# Reshaping a nanobody interface against a Mesorhizobium DUF4087 protein

The starting design is a nanobody (VHH) that sits mainly against the loops of its target, a DUF4087 domain-containing protein from Mesorhizobium. All structures and binding outcomes here are computational estimates, and none has been measured.

Target sequence: MENRCGWLANPTPGNWWLTDKDATWVLAAQGGAEATGMDKLPDFNPKQYVKSNGNYGYGCACVKLTTDPATKTVKSVTGGKTLPLVTCRKDKSLPSESKL

Starting nanobody: EVQLVESGGGLVQPGGSLRLSCAASGSISSFDYLAWYRQAPGKGRELVAGIERDGRTNYADSVKGRFTISRDNAKNTLYLQMNSLRPEDTAVYYCAFGKKKGQYTPLTYYWGQGTLVTVSS

In silico complex, binder last:
Amino acid sequence: MENRCGWLANPTPGNWWLTDKDATWVLAAQGGAEATGMDKLPDFNPKQYVKSNGNYGYGCACVKLTTDPATKTVKSVTGGKTLPLVTCRKDKSLPSESKL
Amino acid sequence: EVQLVESGGGLVQPGGSLRLSCAASGSISSFDYLAWYRQAPGKGRELVAGIERDGRTNYADSVKGRFTISRDNAKNTLYLQMNSLRPEDTAVYYCAFGKKKGQYTPLTYYWGQGTLVTVSS
């Protein structure tokens, strides 16, 4: 069980990624695998979310999950919490929002 | 809970056309994403085409230019026009209607039972 923190992105329907200090981890991809427990992802309030594509976009979060490091995919989600955007914006180990 | 019933599948020759329909028991305008998926024998389910609440569409590369997704909100029906069909399009086709439970959460899908499309000479 891992707790990974960074940019939680849903840029298009069916595509979900978590970008932390180690990698971009795929939670769901259209036409591909989807982690179990996706319904346990946190819901952002509007002030903690950036709409980069209509009602899709990203926010800052920690997610409790399991991974497959060889494929950089998430196997399961067991929970998570949202963080203020500034938490990820000030974290020098994360990519800038312009690269999301 | 909404019920989805696909129709329009069948046997067709390569190069032929079919139009799939997905009739919903309730209002389709309440959903965030309407999509067609397909699953060939022994393979995973894959996205074919989708349409957003605002009307934007997306297609798998393998069907771009040949397939067209559309909807009729008044008839609560989603369509897939399939032209220039190829043997590799053979699959069970499913409609899927996605709704977000929260504001910025994953889609929860409701699925139809599927309709078989066979493309064979």

Residues are numbered sequentially along each chain, not by an antibody scheme.

Most of the contact comes from the binder's third variable loop, CDR3. Its K100 hydrogen-bonds to the backbone of target N55 and lies against target Y56. Binder Q103 and Y104 bond through their backbones to target D43, which binder T105 also touches, while the Y104 ring rests among target F44, Y49 and K51. Binder P106 meets target W16, M38 and L41, and binder L107 meets target P13.

In CDR1, Y33 also leans on target P13. In CDR2, E52 hydrogen-bonds to target Y56 and R56 to target N53. Framework residue L47 sits against target Q30.

Each mutant is made from, and compared with, the running best, which is initially this design.

## 1. Y33→G

The predicted effect of Y33→G is negative. Tyrosine rests against target P13, and aromatic rings generally pair well with proline. Glycine has no side chain to offer, which probably explains the loss, although the mutant cannot be placed on the target with confidence. The starting design stays.

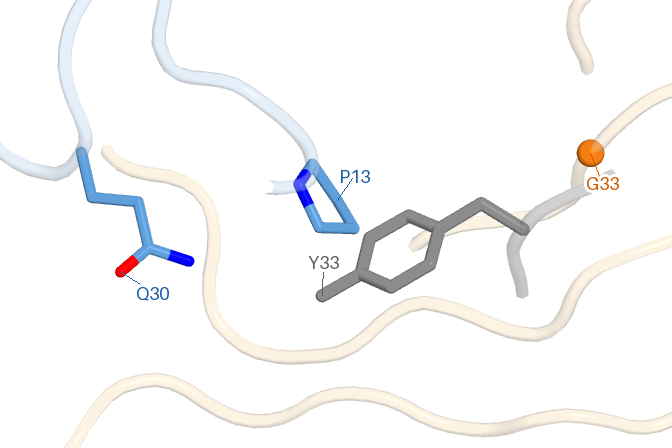
Y33→G beside target P13 and Q30, with the old side chain in gray, the new residue in orange and target residues in blue. Each close-up shows one of several predicted models, with close polar atoms joined by dashes; the text goes by what most predictions agree on, which may be fewer bonds.

## 2. Y104→V

Y104→V is computed to be strongly unfavorable. The tyrosine lies among target F44, Y49 and K51, whose rings and long carbon chain suit a broad, flat partner. Valine is hydrophobic but probably too short to span that surface. No reliable pose emerges, and tyrosine is retained.

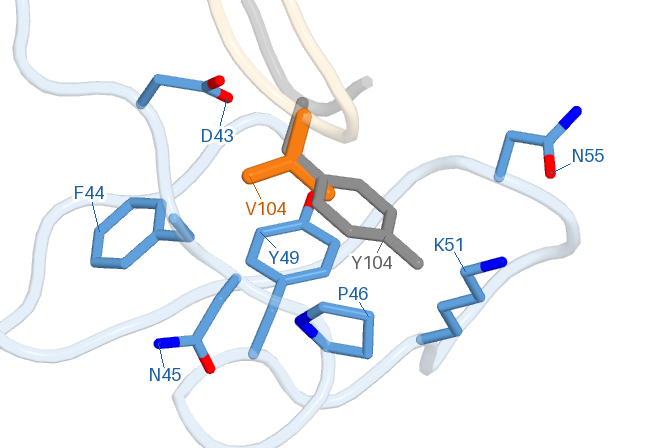
Y104→V among target residues including D43, F44, Y49 and K51.

## 3. Q103→E + T105→S + L107→Y

Together, Q103→E + T105→S + L107→Y have a large negative predicted effect. Binder Q103 and T105 both contact target D43, and L107 contacts target P13. Glutamate may repel the aspartate, while serine offers less packing surface and tyrosine needs more room. The pose is uncertain and no swap is isolated; all are dropped.

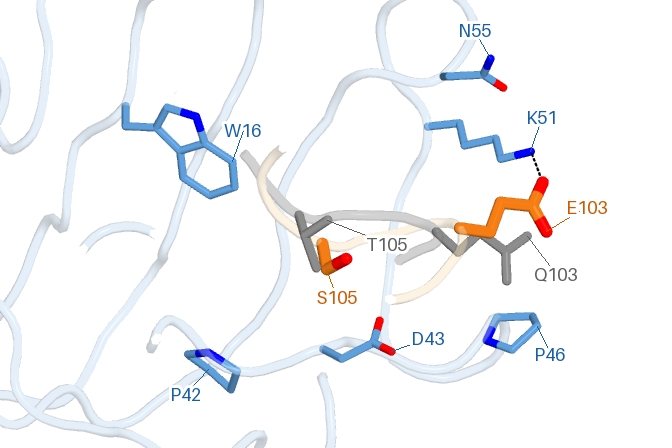
T105→S and Q103→E, with target W16, P42, D43 and P46.

## 4. E52→F

E52→F is computed to be unfavorable. Glutamate both hydrogen-bonds to target Y56 and lies against it. Phenylalanine keeps the packing and also reaches target P13, but cannot form the bond. In this setting, the extra nonpolar contact apparently does not repay the loss of a polar group, so E52 stays.

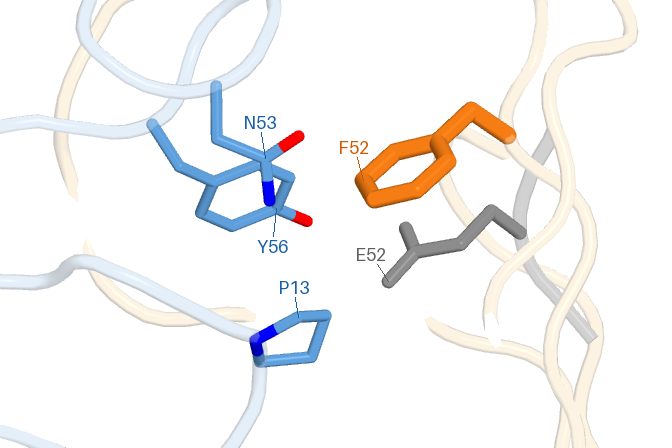
E52→F near target P13, N53 and Y56.

## 5. R56→Y + G102→Y + L107→W

For R56→Y + G102→Y + L107→W, the predicted effect is strongly negative. Large rings replace the arginine that bonds to target N53, the glycine that grazes target D43 and the leucine on target P13. Crowding is plausible, but there is no dependable model of the complex to confirm it. None is kept.

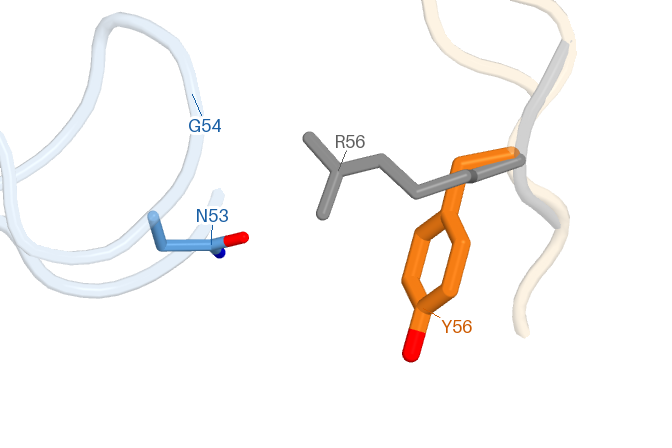
R56→Y laid onto the earlier design's pose, beside target N53 and G54.

## 6. Y33→L + T105→I + P106→V

The mutant Y33→L + T105→I + P106→V is computed to be highly unfavorable and is discarded. It removes the aromatic ring at target P13, the hydroxyl beside target D43 and the proline against target W16, M38 and L41. Proline restrains the backbone, so CDR3 may also lose its shape, though the new contacts are unresolved.

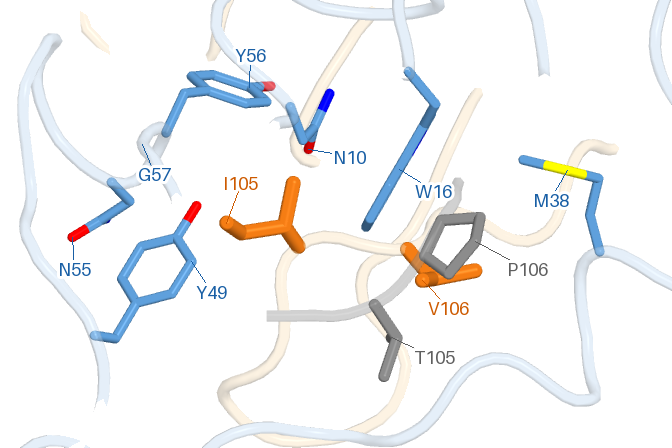
P106→V and T105→I laid onto the earlier design's pose, with target W16, M38, Y49 and Y56.

## 7. Y104→I

Y104→I has a strongly negative predicted effect, leaving the running best unchanged. Isoleucine is larger than valine, yet it too yields no trustworthy pose. These two single swaps suggest that hydrophobicity alone does not satisfy target F44, Y49 and K51, and that the reach and flat face of a ring matter.

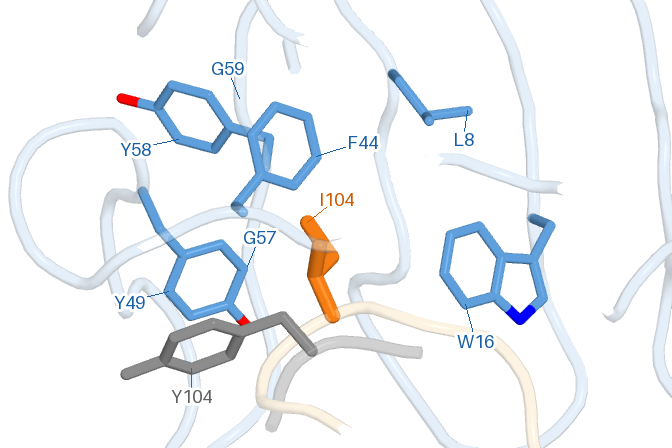
Y104→I with target W16, F44, Y49 and Y58.

## 8. N58→I + Y104→A + P106→F

Combining N58→I + Y104→A + P106→F is computed to be very unfavorable. Binder N58 has no consistent target contact, whereas Y104 and P106 are closely engaged. Losing the ring at 104 is a likely cause, given the single swaps there, but phenylalanine could also crowd target W16. The mutant has no clear placement and is set aside.

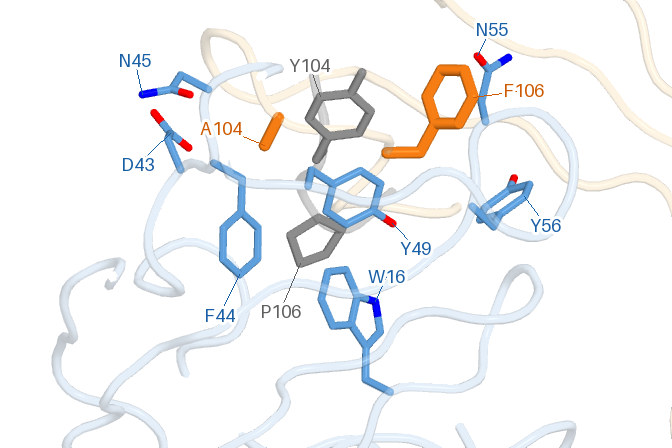
Y104→A and P106→F, with target W16, D43, F44 and Y49.

## 9. Y33→W + P106→Y + L107→M

The predicted effect of Y33→W + P106→Y + L107→M is large and negative. Both binder side chains on target P13 change, and a bulky tyrosine replaces the compact proline against target W16 and M38. Without a credible pose or separate swaps, the loss cannot be assigned to any one of them. The starting design remains the running best.

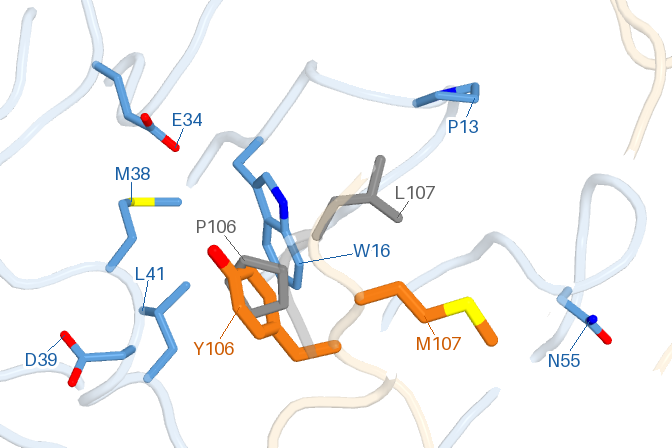
P106→Y and L107→M, with target P13, W16, M38 and L41.

## 10. E52→I + R56→G + L107→M

E52→I + R56→G + L107→M is computed to be strongly unfavorable and is not kept. Isoleucine and glycine cannot supply the side-chain hydrogen bonds that CDR2 makes to target Y56 and N53, and methionine brings a more flexible chain to target P13. Losing those polar anchors may loosen CDR2, although the modelled arrangement is too uncertain to tell.

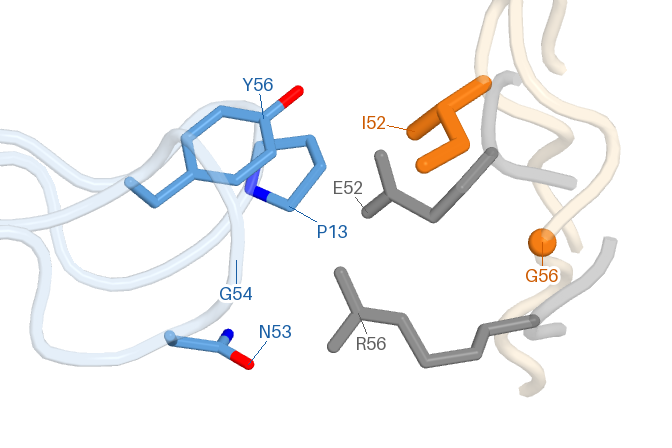
E52→I and R56→G, with target P13, N53, G54 and Y56.

## 11. E52→R + T105→K + L107→N

With E52→R + T105→K + L107→N, the predicted effect is sharply negative. The swaps reverse the charge beside target Y56, add a positive charge near target D43 and make a nonpolar partner of target P13 polar. Lysine could in principle pair with the aspartate, but no convincing pose supports that. All three are dropped.

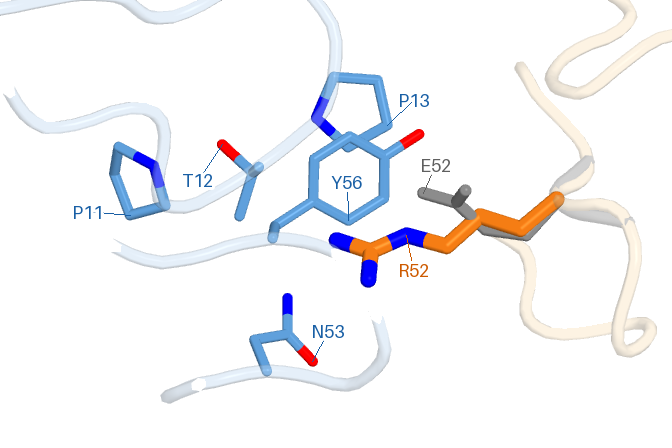
E52→R laid onto the earlier design's pose, near target P13, N53 and Y56.

## 12. G102→S

G102→S is computed to be highly unfavorable. Glycine only brushes target D43, and the serine mutant has no reliable placement, so contacts do not explain the result. Glycine can adopt backbone angles that other residues resist, and CDR3 may need that freedom to position its next few residues. G102 stays.

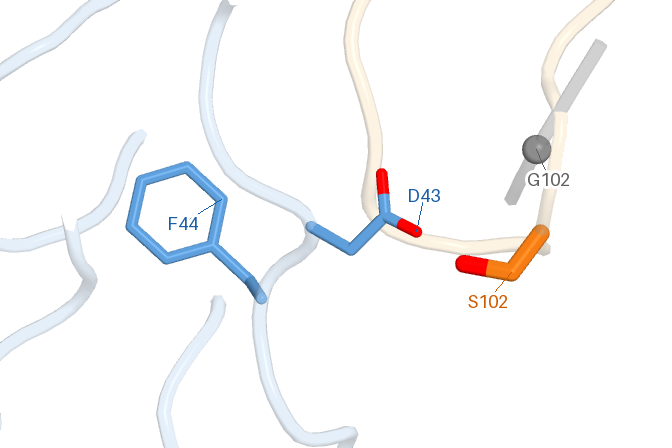
G102→S beside target D43 and F44.

## 13. Q103→R

The predicted effect of Q103→R is positive. Arginine preserves the backbone hydrogen bond to target D43 and adds packing against target P46. Its longer chain seems to reach surface that glutamine misses, and its positive charge may suit the nearby aspartate. This mutant becomes the running best, carrying R103 forward.

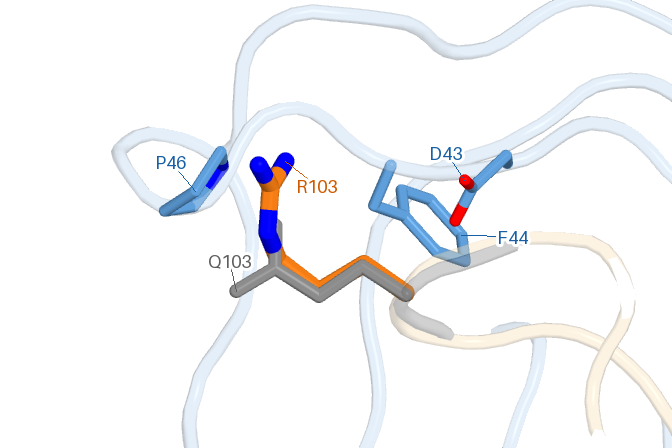
Q103→R beside target D43, F44 and P46.

## 14. Y33→W + K100→R + Y104→F

Y33→W + K100→R + Y104→F is computed to be favorable. Tryptophan maintains the contact with target P13. Arginine keeps lysine's contacts with target N55 and Y56 and adds a hydrogen bond to target N10, as its branched, donor-rich tip allows. Phenylalanine retains the backbone bond to target D43 and the packing with target F44, P46, Y49 and K51, suggesting that the tyrosine hydroxyl is dispensable.

Elsewhere, binder E52 loses both its bond and its packing with target Y56. The new bond to target N10 may contribute to the net gain, but no swap can be credited alone. All three join R103 in the running best.

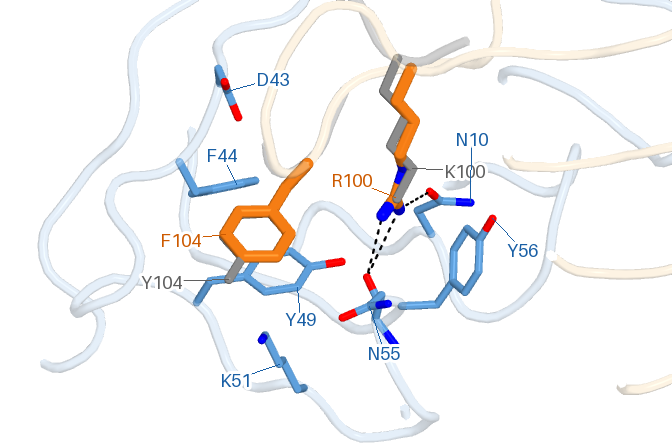
Y104→F and K100→R, with target N10, D43, F44, Y49, N55 and Y56.

## 15. D32→A

D32→A has a large negative predicted effect. Aspartate and alanine alike only skim target Y56, so the direct contact explains little. However, binder L107 loses its packing against target P13, which suggests that D32 helps organize the binding loops indirectly. Aspartate is retained.

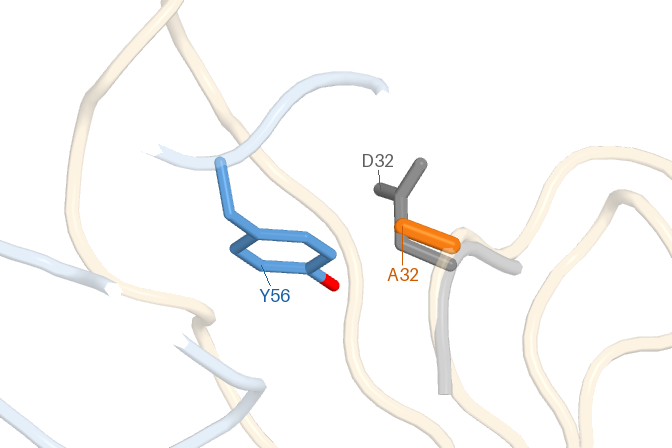
D32→A near target Y56.

## 16. R103→E

R103→E is computed to be strongly unfavorable. In the running best, R103 bonds through its backbone to target D43, hydrogen-bonds to the backbone of target F44 and rests on target P46. Glutamate keeps only a glancing contact with D43, and a hydrogen bond from binder Y37 to target Q30 also disappears. Repulsion between the two acids is a reasonable inference, consistent with mutant 3. R103 stays.

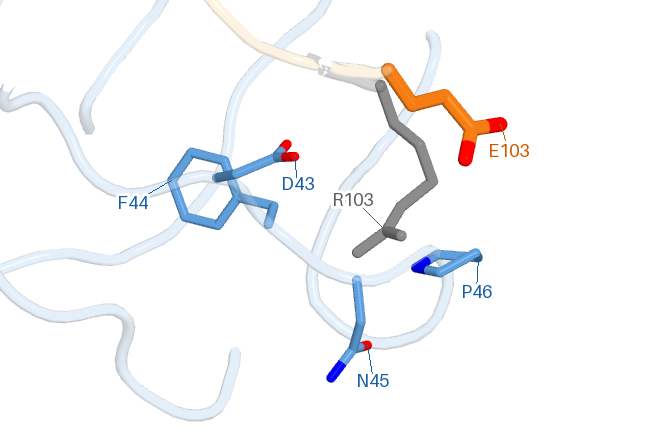
R103→E beside target D43, F44, N45 and P46.

## 17. R56→N + R103→P + T108→K

For R56→N + R103→P + T108→K, the predicted effect is strongly negative. Asparagine may be too short to reach target N53. Proline lacks both arginine's reach and a backbone NH, which could disrupt bonding around target D43 and F44. Binder T108 has no stable target contact to lose. The pose is unresolved, so the cause stays open, and the mutant is discarded.

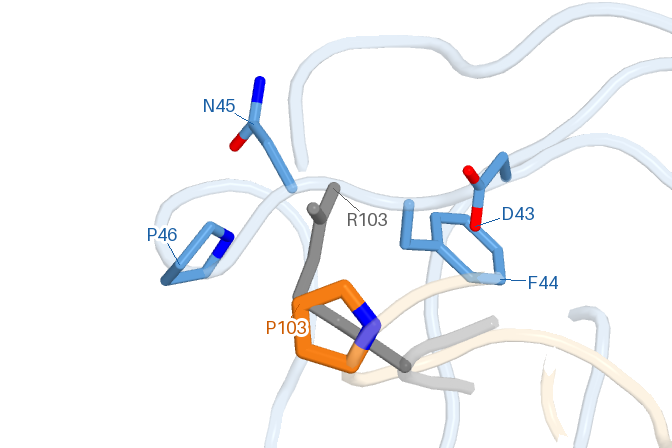
R103→P with target D43, F44, N45 and P46.

## 18. D32→W + R100→T + F104→W

The combination D32→W + R100→T + F104→W is computed to be very unfavorable. It replaces the sensitive D32, shortens the side chain that reaches target N10 and N55, and enlarges the ring against target F44 and Y49. With several possible causes and no dependable pose, it does not show whether tryptophan alone could fit at 104. The running best is unchanged.

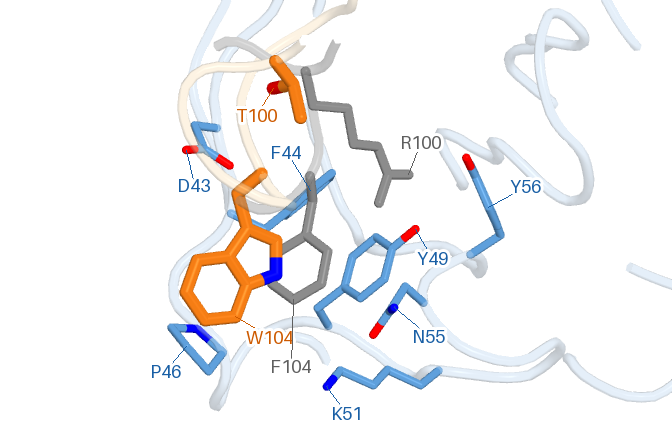
F104→W and R100→T laid onto the earlier design's pose, with target F44, Y49, N55 and Y56.

## 19. F104→I + T105→F + Y109→M

F104→I + T105→F + Y109→M has a strongly negative predicted effect. Isoleucine again removes the ring at 104, a likely liability given mutant 7. Phenylalanine adds bulk beside target D43, and methionine replaces a tyrosine that lightly contacts target G14, Q30 and E34. The new contacts cannot be established, and none of the swaps is kept.

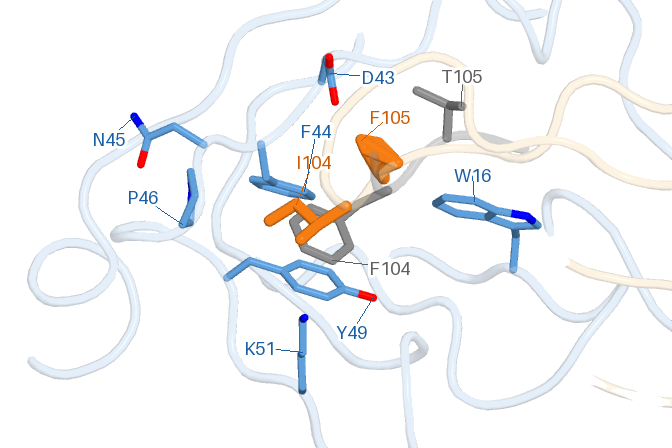
F104→I and T105→F, with target W16, D43, F44, Y49 and K51.

## The resulting design and what the target asks for

The overall best is mutant 14, which carries Y33→W + K100→R + Q103→R + Y104→F relative to the start. The combined predicted effect is strongly positive, though the modelled interface is only moderately confident.

Final nanobody: EVQLVESGGGLVQPGGSLRLSCAASGSISSFDWLAWYRQAPGKGRELVAGIERDGRTNYADSVKGRFTISRDNAKNTLYLQMNSLRPEDTAVYYCAFGKRKGRFTPLTYYWGQGTLVTVSS

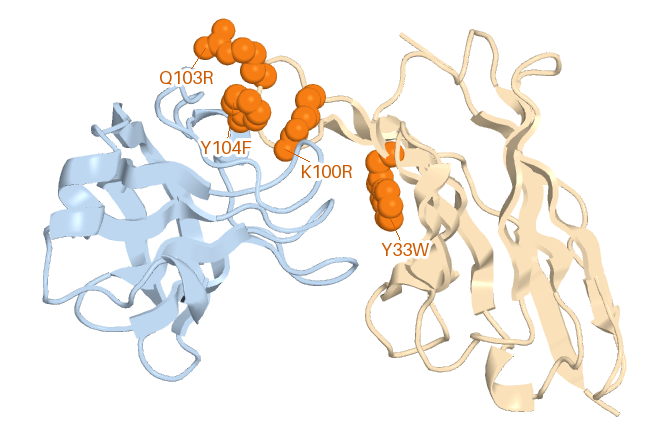
The whole final complex, with the target in pale blue, the binder in pale orange and side chains that differ from the start as orange spheres.

The predictions favor an interface carried by CDR3. Binder position 104 suits a six-membered aromatic ring against target F44, P46, Y49 and K51, with its backbone bonded to target D43. Arginine is favored at 103, beside target D43, F44 and P46, and in the best combination arginine at 100 links target N10, N55 and Y56. Binder T105 on target D43, P106 on target W16 and M38, and L107 on target P13 are reasonable to preserve, although they change only in groups.

Around that core, the favored design has an aromatic residue at 33 and glutamate at 52, both against target P13. Binder R56 bonds to target N53, and framework Y37 and L47 meet target Q30.

The predictions argue against branched aliphatic residues at binder position 104, negative charge at 103, glycine at 33 and phenylalanine at 52. They also favor keeping binder G102 and D32, which hardly contact the target, yet where even a small swap carries a large computed cost.